Mutations in a minibinder against a Lentzea DUF4240 domain-containing protein

The target was a DUF4240 domain-containing protein from Lentzea, possibly a single domain of the full protein.

Target sequence: MLSALHRGHKPEDLPLLRFLAEQEALCRGNSQGLGEQAALAGFLLAEHRRPEDVWRHFAIKRANFDTGCAYDVEHLLAAGVAATVDHVRASDHPDRDEVLELLDLSLDEDDLEDWFEHRREWFGA

Starting binder, 77 residues: PDYQRVPIYVERVLKRAKKPKYMEKAVARFLLTVKNNFPNNEVAIEGVEEIKEAVKEGKSKEELIEMLRDLMKRLAQ

Backbone model:
């Protein structure tokens, strides 16, 4: 299923990808490791570049110690550094300040596109 | 946490650090993960602050790796 979604960035796939990312965060919260499904679902969601999905990406990243280390912060920055920071600053989300601290440690946007290019190669897109 | 994976995570931090500013940021993100997964642990709180100070002082990459490994060893008890 995830492999078929990988071939397109269709807007109609977004609700499914959001659901899968949310389920992976719950699953990772009760287990160890990152897992191939969480990595792929997270990347496919990130390719849609929506700033409001920062919270879904953060839920995966904080789910366990392994996801904290291995789920790259570039997922959270998918919409761009400025757009993501602006969204988080404007939010009343309870994790707002923690996410702002994490994003303050982030890479420049030029490095973000390099990250997406290398990530696509990893998944064979 | 699986403490046998800590050398892998530390090495991943170092692989991404082509420049000193990236190493500092990658170490800081790793420390934030430690803090968030051990929020009320005194060993974690003190160890995170020690390593943050070591980064500011310009400790070598090798010294930082050893400090990170020692912290994770102490957390494993």
């Amino acid at each position: 299923m995830l492999s078929a979604l990988h071939r397109g960035h269709k807007p109609e796939d977004l609700p499914l990808l959001r659901f899968l990312a949310e389920q992976e965060a719950l699953c990772r919260g009760n287990s160890q490791g990152l897992g191939e499904q969480a990595a792929l679902a997270g990347f496919l969601l990130a390719e849609h570049r929506r700033p409001e999905d920062v919270w879904r990406h953060f839920a995966i990243k904080r789910a366990n110690f392994d996801t904290g280390c291995a789920y790259d912060v570039e997922h959270l920055l998918a919409a761009g550094v400025a757009a993501t920071v602006d969204h988080v600053r404007a939010s009343d989300h309870p994790d707002r300040d923690e996410v702002l601290e994490l994003l303050d440690l982030s890479l420049d946007e030029d490095d973000l596109e390099d990250w997406f290019e290398h990530r696509r190669e990893w998944f064979g897109a | 946490p699986d403490y046998q994976r800590v050398p892998i995570y530390v090495e991943r931090v170092l692989k991404r650090a082509k420049k000193p500013k990236y190493m500092e940021k990658a170490v800081a993100r790793f420390l934030l993960t430690v803090k968030n997964n051990f929020p009320n642990n005194e060993v974690a709180i003190e160890g995170v602050e020690e390593i943050k100070e070591a980064v500011k002082e310009g400790k070598s990459k090798e010294e930082l790796i050893e400090m990170l490994r020692d912290l994770m060893k102490r957390l494993a008890q």

The site was mostly helical. One part comprised the target's Phe65, Gly68 and Cys69, and another its Leu102, Leu105 and Leu107. Acidic target residues lay around them, including Asp66, Asp72, Glu74, Glu98 and Glu101. Helix 2 of the starting binder reached both parts, while helix 1 met the stretch from the target's Phe65 to Glu74.

All structures and effects on binding here were computed, not measured, and are presumably reasonable guesses. Each mutant was compared with the working design, meaning the best design up to that point.

Mutant 1. Putting Arg29Lys into the binder sharply lowered its predicted affinity. In helix 2, Arg29 had packed against the target's Leu102 and Leu105 and hydrogen-bonded to the Leu105 backbone. The mutant could not be placed on the target with confidence. Lysine kept the charge, so the reach and hydrogen-bonding geometry of arginine's guanidinium group probably mattered. The starting binder remained the working design.

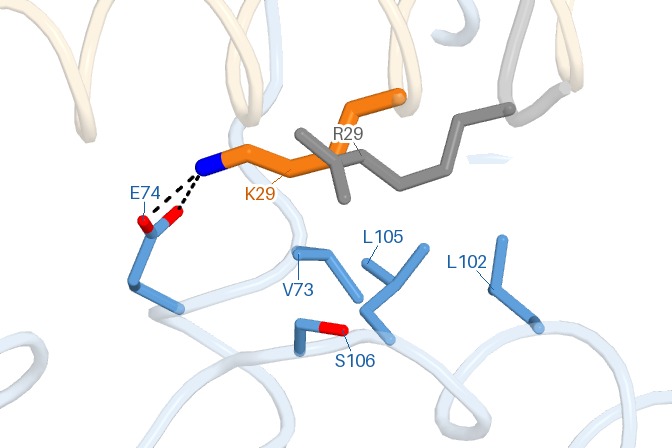
Arg29Lys near the target's Val73, Leu102 and Leu105, with the old side chain in gray, the new one in orange and target residues in blue. Each close-up shows one of several predicted models, with close polar atoms joined by dashes; a bond that most other predictions lack is treated as absent in the text.

Mutant 2. Arg5Val was predicted to make the binder less potent than the working design. Arg5, in helix 1, had only grazed the target's Asp66, and no reliable complex emerged with valine. So faint a contact explained little, though losing a positive charge near an acidic surface, or adding a poor helix former, may have contributed. Arg5 was kept.

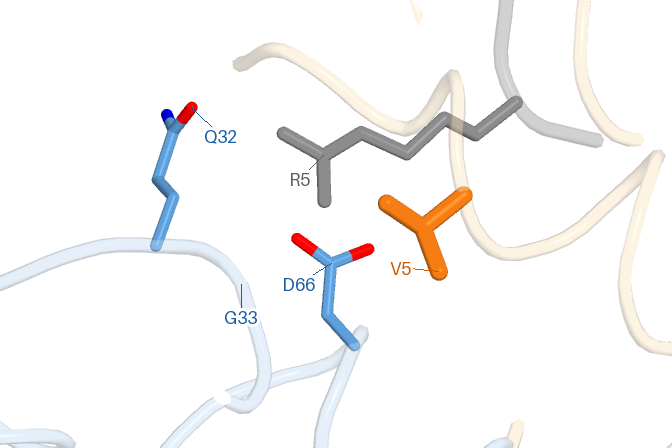
Arg5Val with the target's Gln32, Gly33 and Asp66.

Mutant 3. Modeling suggested that Arg29Trp greatly loosened binding, and it left the binder's position uncertain. Tryptophan offered ample surface for the target's Leu102 and Leu105, but its rigid ring presumably could not reproduce arginine's combination of flexible packing and a hydrogen bond to the target backbone. The mutation was dropped.

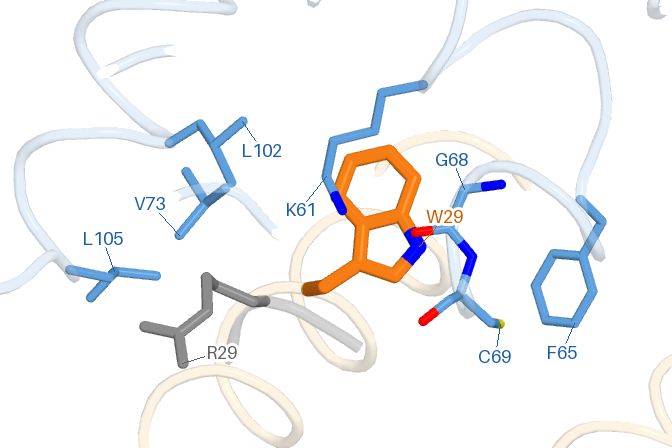
Arg29Trp among target residues including Phe65, Val73, Leu102 and Leu105.

Mutant 4. With Phe38Tyr in the binder, predicted affinity fell steeply. Phe38, in the loop after helix 2, had rested against the target's Phe65, whereas the mutant had no dependable binding mode. The only addition was a hydroxyl, which may have been too bulky or too polar for this aromatic contact. Phe38 stayed.

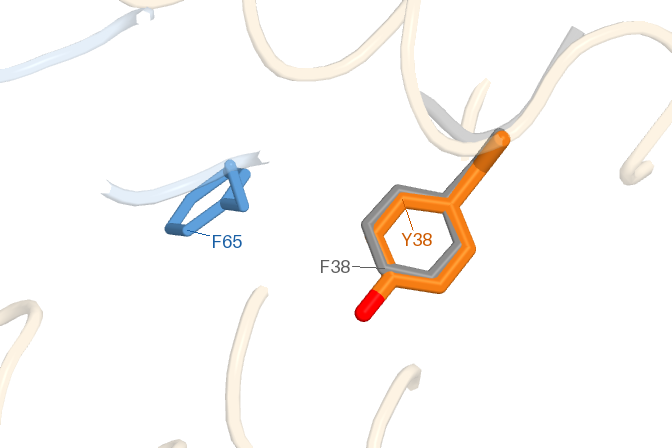
Phe38Tyr, overlaid on the earlier design's pose, with the target's Phe65.

Mutant 5. Thr33Ser appeared in the prediction to render the binder far less potent. Thr33, in helix 2, had packed on the target's Phe65 and Gly68, and the serine version gave no convincing complex. Glycine has no side chain and lets a partner approach closely, so threonine's methyl group may have filled space that serine left empty. Thr33 was retained.

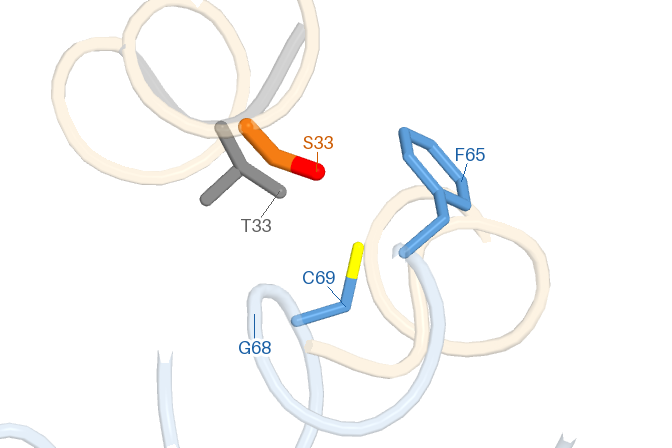
Thr33Ser, overlaid on the earlier design's pose, with the target's Phe65, Gly68 and Cys69.

Mutant 6. Modeling indicated that Val34Glu weakened binding severely. Val34, in helix 2, had been among the side chains around the target's Phe65, and with glutamate the docking became uncertain. A carboxylate was probably a poor neighbor for that nonpolar ring, especially on an already acidic target. The mutant was set aside.

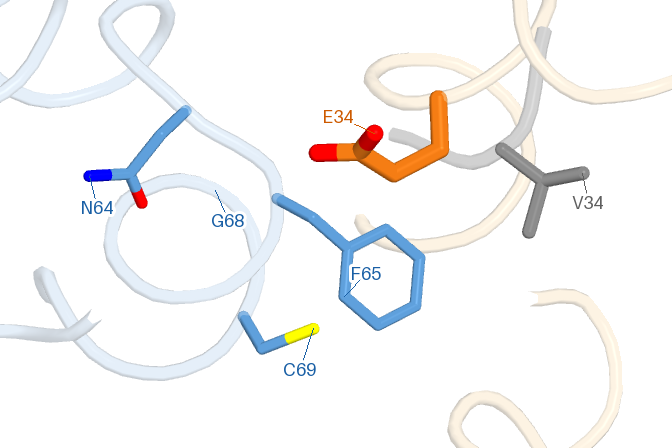
Val34Glu with the target's Asn64, Phe65, Gly68 and Cys69.

Mutant 7. When Arg12Trp was introduced, predicted affinity fell. Arg12, in helix 1, had formed a salt bridge with the target's Asp72, while the mutant lacked a trustworthy pose. A neutral ring could not supply that charge pairing, which was a plausible reason for the decline. Arg12 was kept.

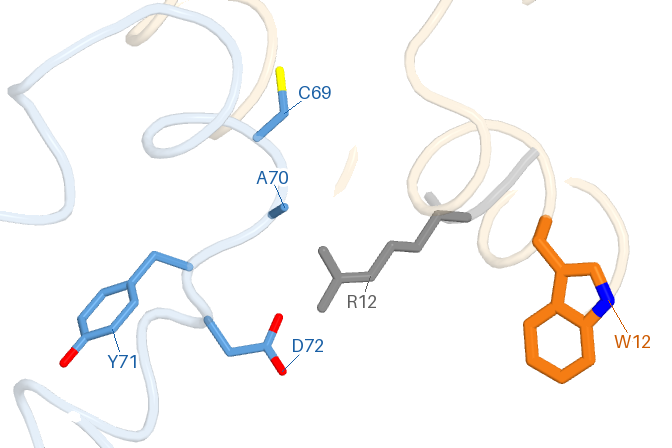
Arg12Trp, overlaid on the earlier design's pose, with the target's Cys69, Ala70, Tyr71 and Asp72.

Mutant 8. Val34Ile was predicted to leave the binder about as potent as the working design. Valine had packed on the target's Phe65, and isoleucine, although larger, only brushed it. Taken with the glutamate result, this suggested that the position accepted a branched nonpolar residue but gained nothing from extra size. Val34 stayed.

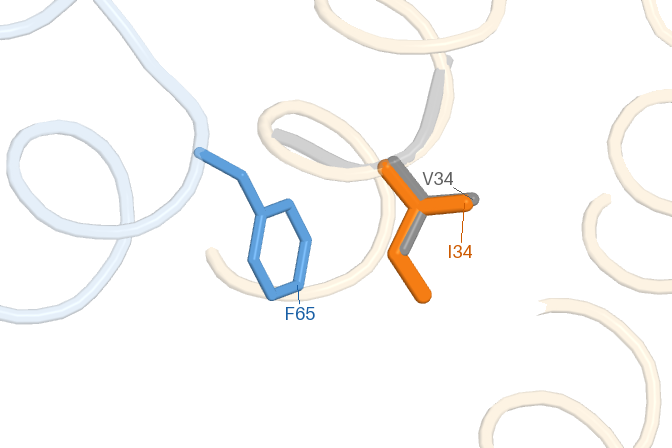
Val34Ile with the target's Phe65.

Mutant 9. The modeled complex suggested that Tyr3Phe tightened binding. Neither residue at this position in the binder's N-terminal loop held a steady contact with the target. Elsewhere, the binder's Lys21 gained a salt bridge with the target's Asp108. Removing the hydroxyl may have changed how the loop settled, but the contacts gave no direct explanation. This mutant became the working design.

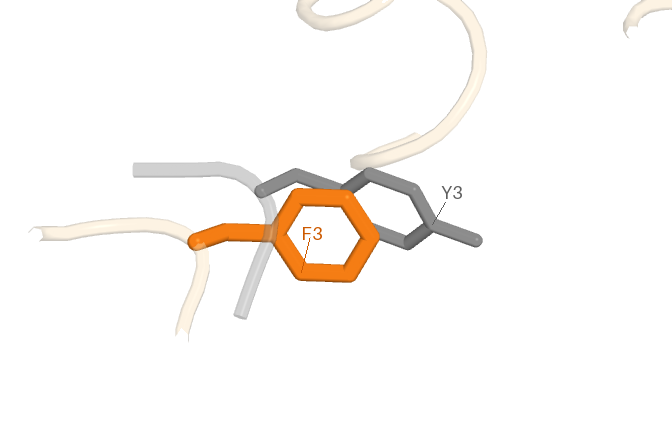
Tyr3Phe, with no target residue close enough to be drawn.

Mutant 10. Adding Tyr9Leu caused a large fall in predicted affinity. Tyr9, in helix 1, had packed on the target's Phe65, Asp66 and Cys69 and hydrogen-bonded to Asp66. Leucine kept the packing on Phe65 and Asp66 but lost the rest.

Other contacts shifted too. The binder's Arg5 paired with the target's Asp66 and its Val13 met Cys69, but its Arg16 came near the target's like-charged Arg119. Binder Asp2 lost its backbone hydrogen bond to Asp66, and binder Lys25 and Arg29 lost packing on the target's Leu105 and Leu102, respectively. The larger ring may therefore have helped seat the whole binder. Tyr9 was retained.

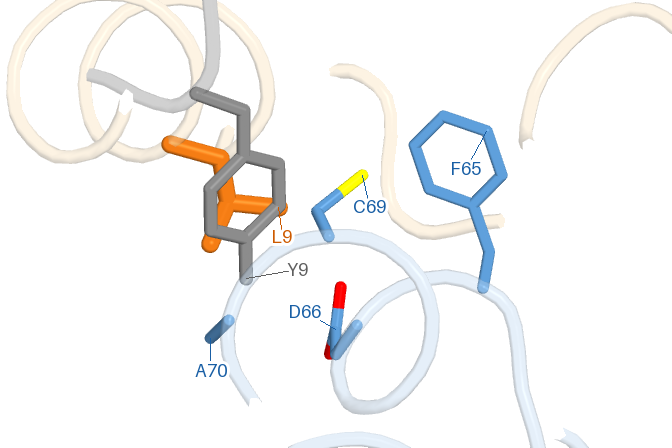
Tyr9Leu with the target's Phe65, Asp66, Cys69 and Ala70.

Mutant 11. Arg12Tyr was expected from the model to make the binder much less potent, and no well-defined complex resulted. Like tryptophan, tyrosine removed the charge that had paired with the target's Asp72. Its hydroxyl could in principle hydrogen-bond to aspartate, but apparently did not compensate. The mutation was dropped.

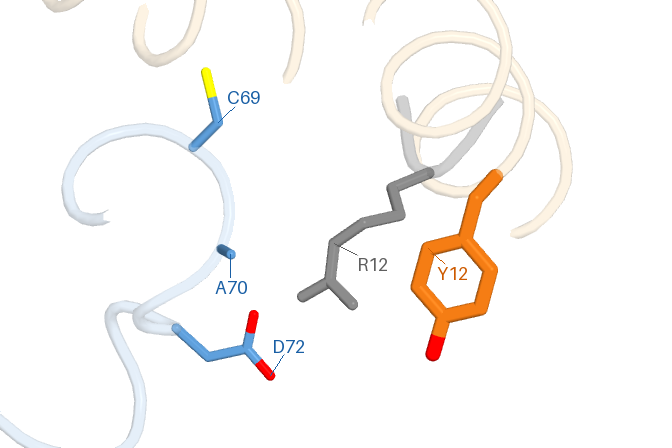
Arg12Tyr, overlaid on the earlier design's pose, with the target's Cys69, Ala70 and Asp72.

Mutant 12. Modeling suggested that Lys35Val loosened binding considerably. Lys35, in helix 2, had made only marginal contact with the target's Glu101, yet the mutant could not be docked reliably. That contact did not account for so large an effect. As at position 5, lost electrostatic attraction or valine's low helix propensity may have been involved. Lys35 stayed.

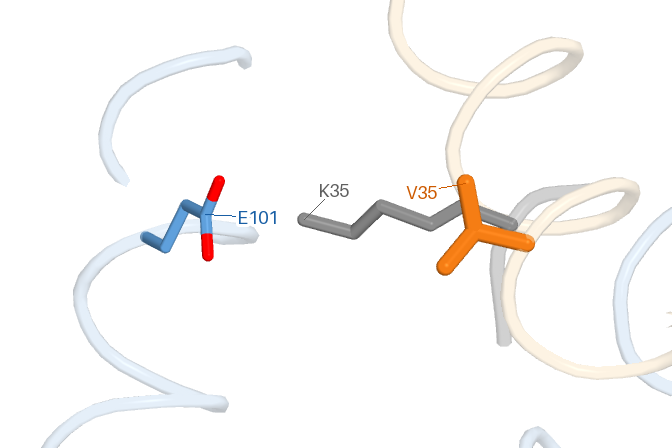
Lys35Val, overlaid on the earlier design's pose, with the target's Glu101.

Mutant 13. With Arg29Tyr in the binder, predicted affinity dropped sharply. In the working design, Arg29 lay against the target's Val73, Leu102 and Leu105 and still bonded to the Leu105 backbone. Tyrosine, like lysine and tryptophan, left the pose unresolved. Neither charge alone nor aromatic bulk seemed able to replace arginine, which was kept.

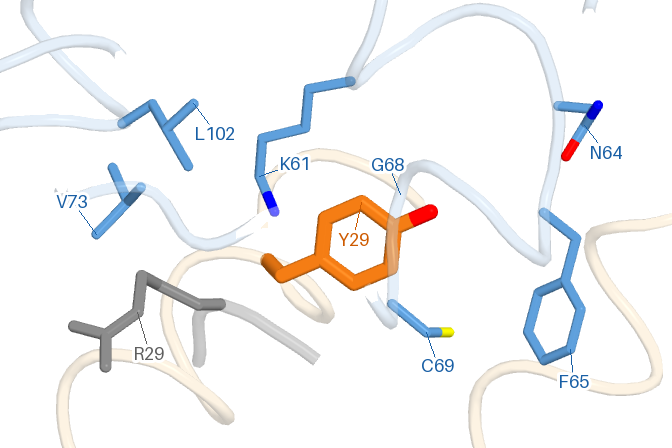
Arg29Tyr among target residues including Phe65, Cys69, Val73 and Leu102.

Mutant 14. Pro1Asp was predicted to render the binder less potent. The N-terminal proline had packed on the target's Phe65, whereas aspartate found no lasting partner. The binder's Asp2 gained contact with the target's Gln32 but lost its backbone hydrogen bond to Asp66, and the salt bridge from binder Lys21 to target Asp108 disappeared. Trading a nonpolar ring for a negative charge probably unsettled the terminus on this acidic surface. Pro1 was retained.

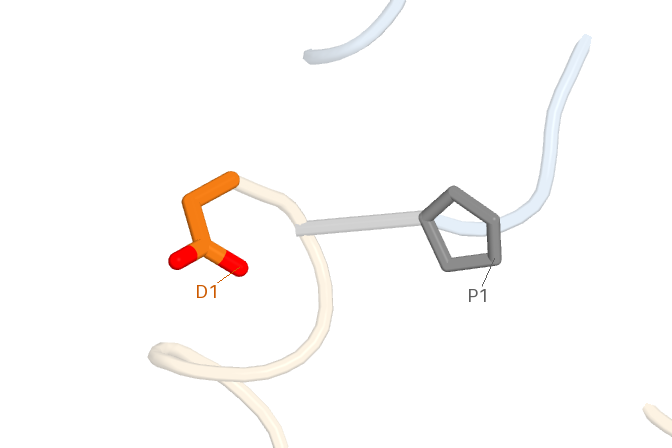
Pro1Asp, with the old binder overlaid on the new pose and no target residue near enough to be drawn.

Mutant 15. The modeled complex indicated that Asn36Arg strengthened binding. Asn36, in helix 2, had hydrogen-bonded to the target's Glu98. Arginine made a salt bridge with it instead and also packed against the target's Arg62, bringing like charges together. The binder's Leu32 gained packing on the target's Leu105, while the link from binder Lys21 to target Asp108 was lost. The new charge pair and packing apparently outweighed these costs. The working design now carried Tyr3Phe + Asn36Arg.

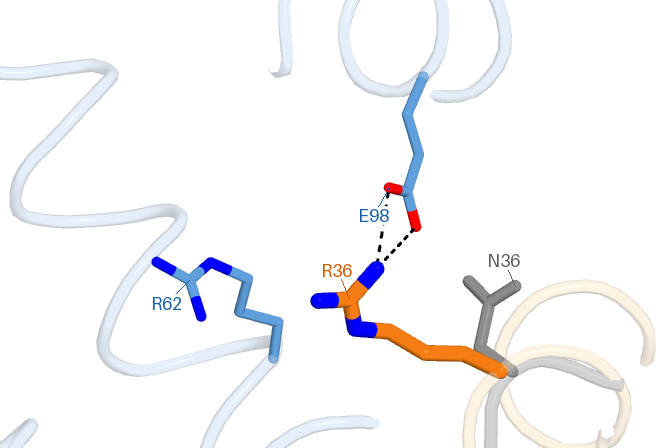
Asn36Arg with the target's Arg62 and Glu98.

Mutant 16. When Lys15Leu was added, predicted affinity held about level. Neither side chain at this helix 1 position engaged the target steadily. The binder gained a hydrogen bond from Asp2 to the target's Gln32, a salt bridge from Arg5 to Asp66 and packing of Val6 on Phe65. It lost Pro1's packing on Phe65, along with the Asp2 backbone bond and Tyr9 packing at Asp66. These exchanges seemed to cancel, and the mutation was not carried forward.

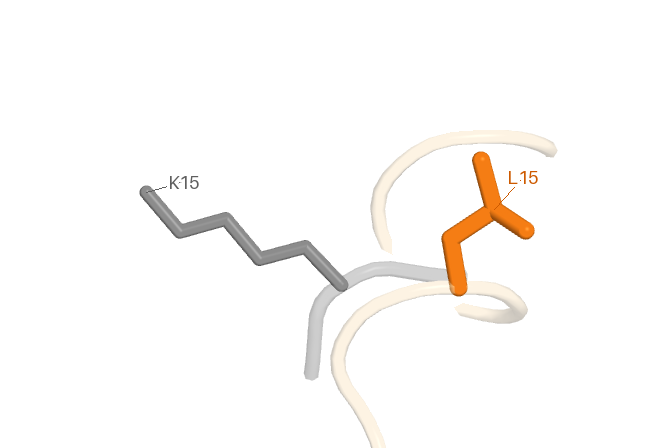
Lys15Leu, with the old binder overlaid on the new pose and no target residue near enough to be drawn.

Mutant 17. Asn37Val appeared in the model to make the binder less potent. Asn37, at the end of helix 2, had both packed on the target's Phe65 and hydrogen-bonded to its backbone. Valine kept only the packing, and the binder's Phe38 also came off Phe65. Binder Arg36 no longer had the like-charge encounter with the target's Arg62, but that evidently did not compensate. The amide probably anchored this end of the helix, and Asn37 stayed.

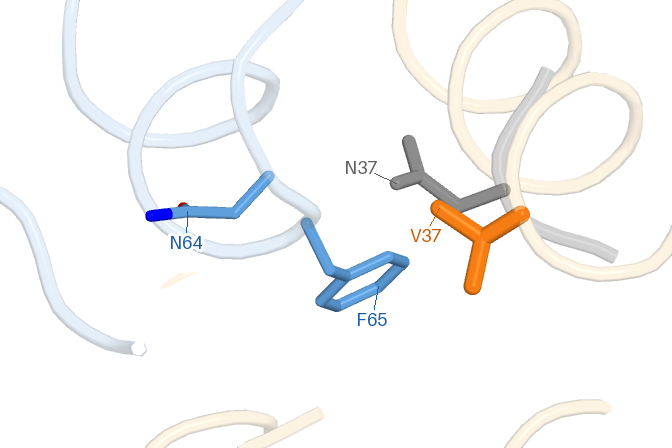
Asn37Val with the target's Asn64 and Phe65.

Mutant 18. The modeled complex suggested that Val10Gln tightened binding. Val10, in helix 1, had no consistent target contact, while the longer, polar glutamine hydrogen-bonded to the backbone of the target's Cys69. The binder's Phe3 now packed on the target's Phe65, and its Val6 on Phe65 and Cys69. Meanwhile binder Tyr9 gave up its contacts with Phe65 and Asp66, including the hydrogen bond, which was therefore dispensable in this setting. The new backbone bond may have reseated helix 1. The mutation was adopted.

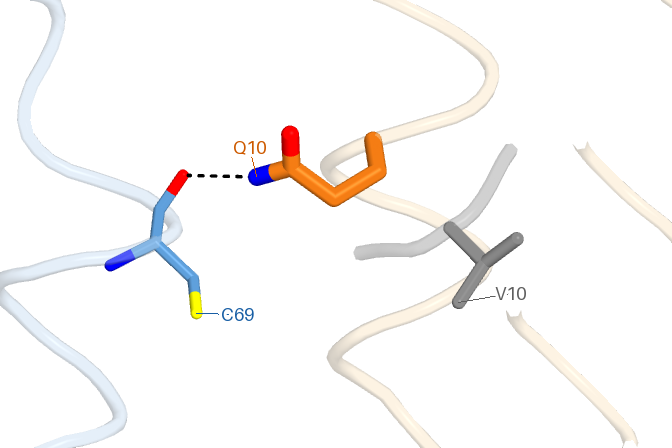
Val10Gln with the target's Cys69.

The best design overall was Tyr3Phe + Val10Gln + Asn36Arg. It was predicted to bind far better than the starting binder, and its interface was modeled with confidence.

Final binder: PDFQRVPIYQERVLKRAKKPKYMEKAVARFLLTVKRNFPNNEVAIEGVEEIKEAVKEGKSKEELIEMLRDLMKRLAQ

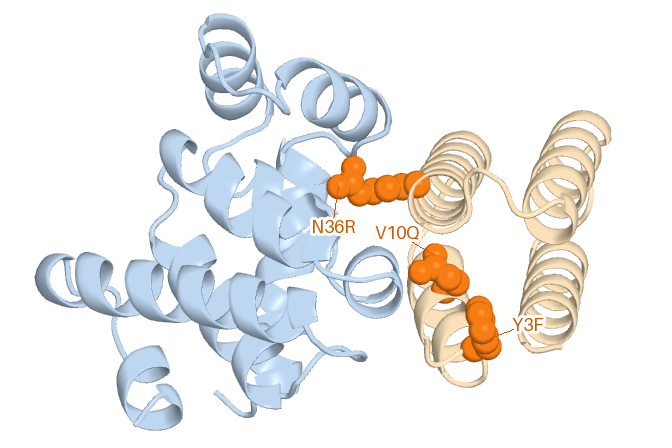
The whole final complex, with the target in pale blue, the binder in pale orange and the side chains that differ from the start as orange spheres.

Overall, the predictions favored a close, largely nonpolar fit around the target's Phe65, supplied by the binder's Pro1, Phe3, Val6, Thr33, Val34, Asn37, Phe38 and Met72. Position 33 preferred threonine to serine, 34 took valine or isoleucine, and 38 preferred phenylalanine to tyrosine. Position 9 favored tyrosine over leucine, its ring ending up against the target's Ala70. At the target's leucine patch, the binder's Tyr22, Lys25, Ala28, Arg29 and Leu32 provided the packing, and none of the replacements tried for Arg29 was tolerated.

The predictions also favored side chains able to hydrogen-bond to the target backbone: Gln10 to Cys69, Arg29 to Leu105 and Asn37 to Phe65. Positive residues suited the acidic rim, where binder Arg16 paired with the target's Asp72 and Glu74, Lys18 with Asp114, and Arg36 with Glu98. Arg12 was preferred to aromatic residues, although its salt bridge was not among the final contacts. The changes to avoid, by these predictions, were acidic residues beside the target's Phe65, removal of the backbone hydrogen bonds, and valine in place of the binder's Arg5 or Lys35, even though those residues had scarcely reached the target.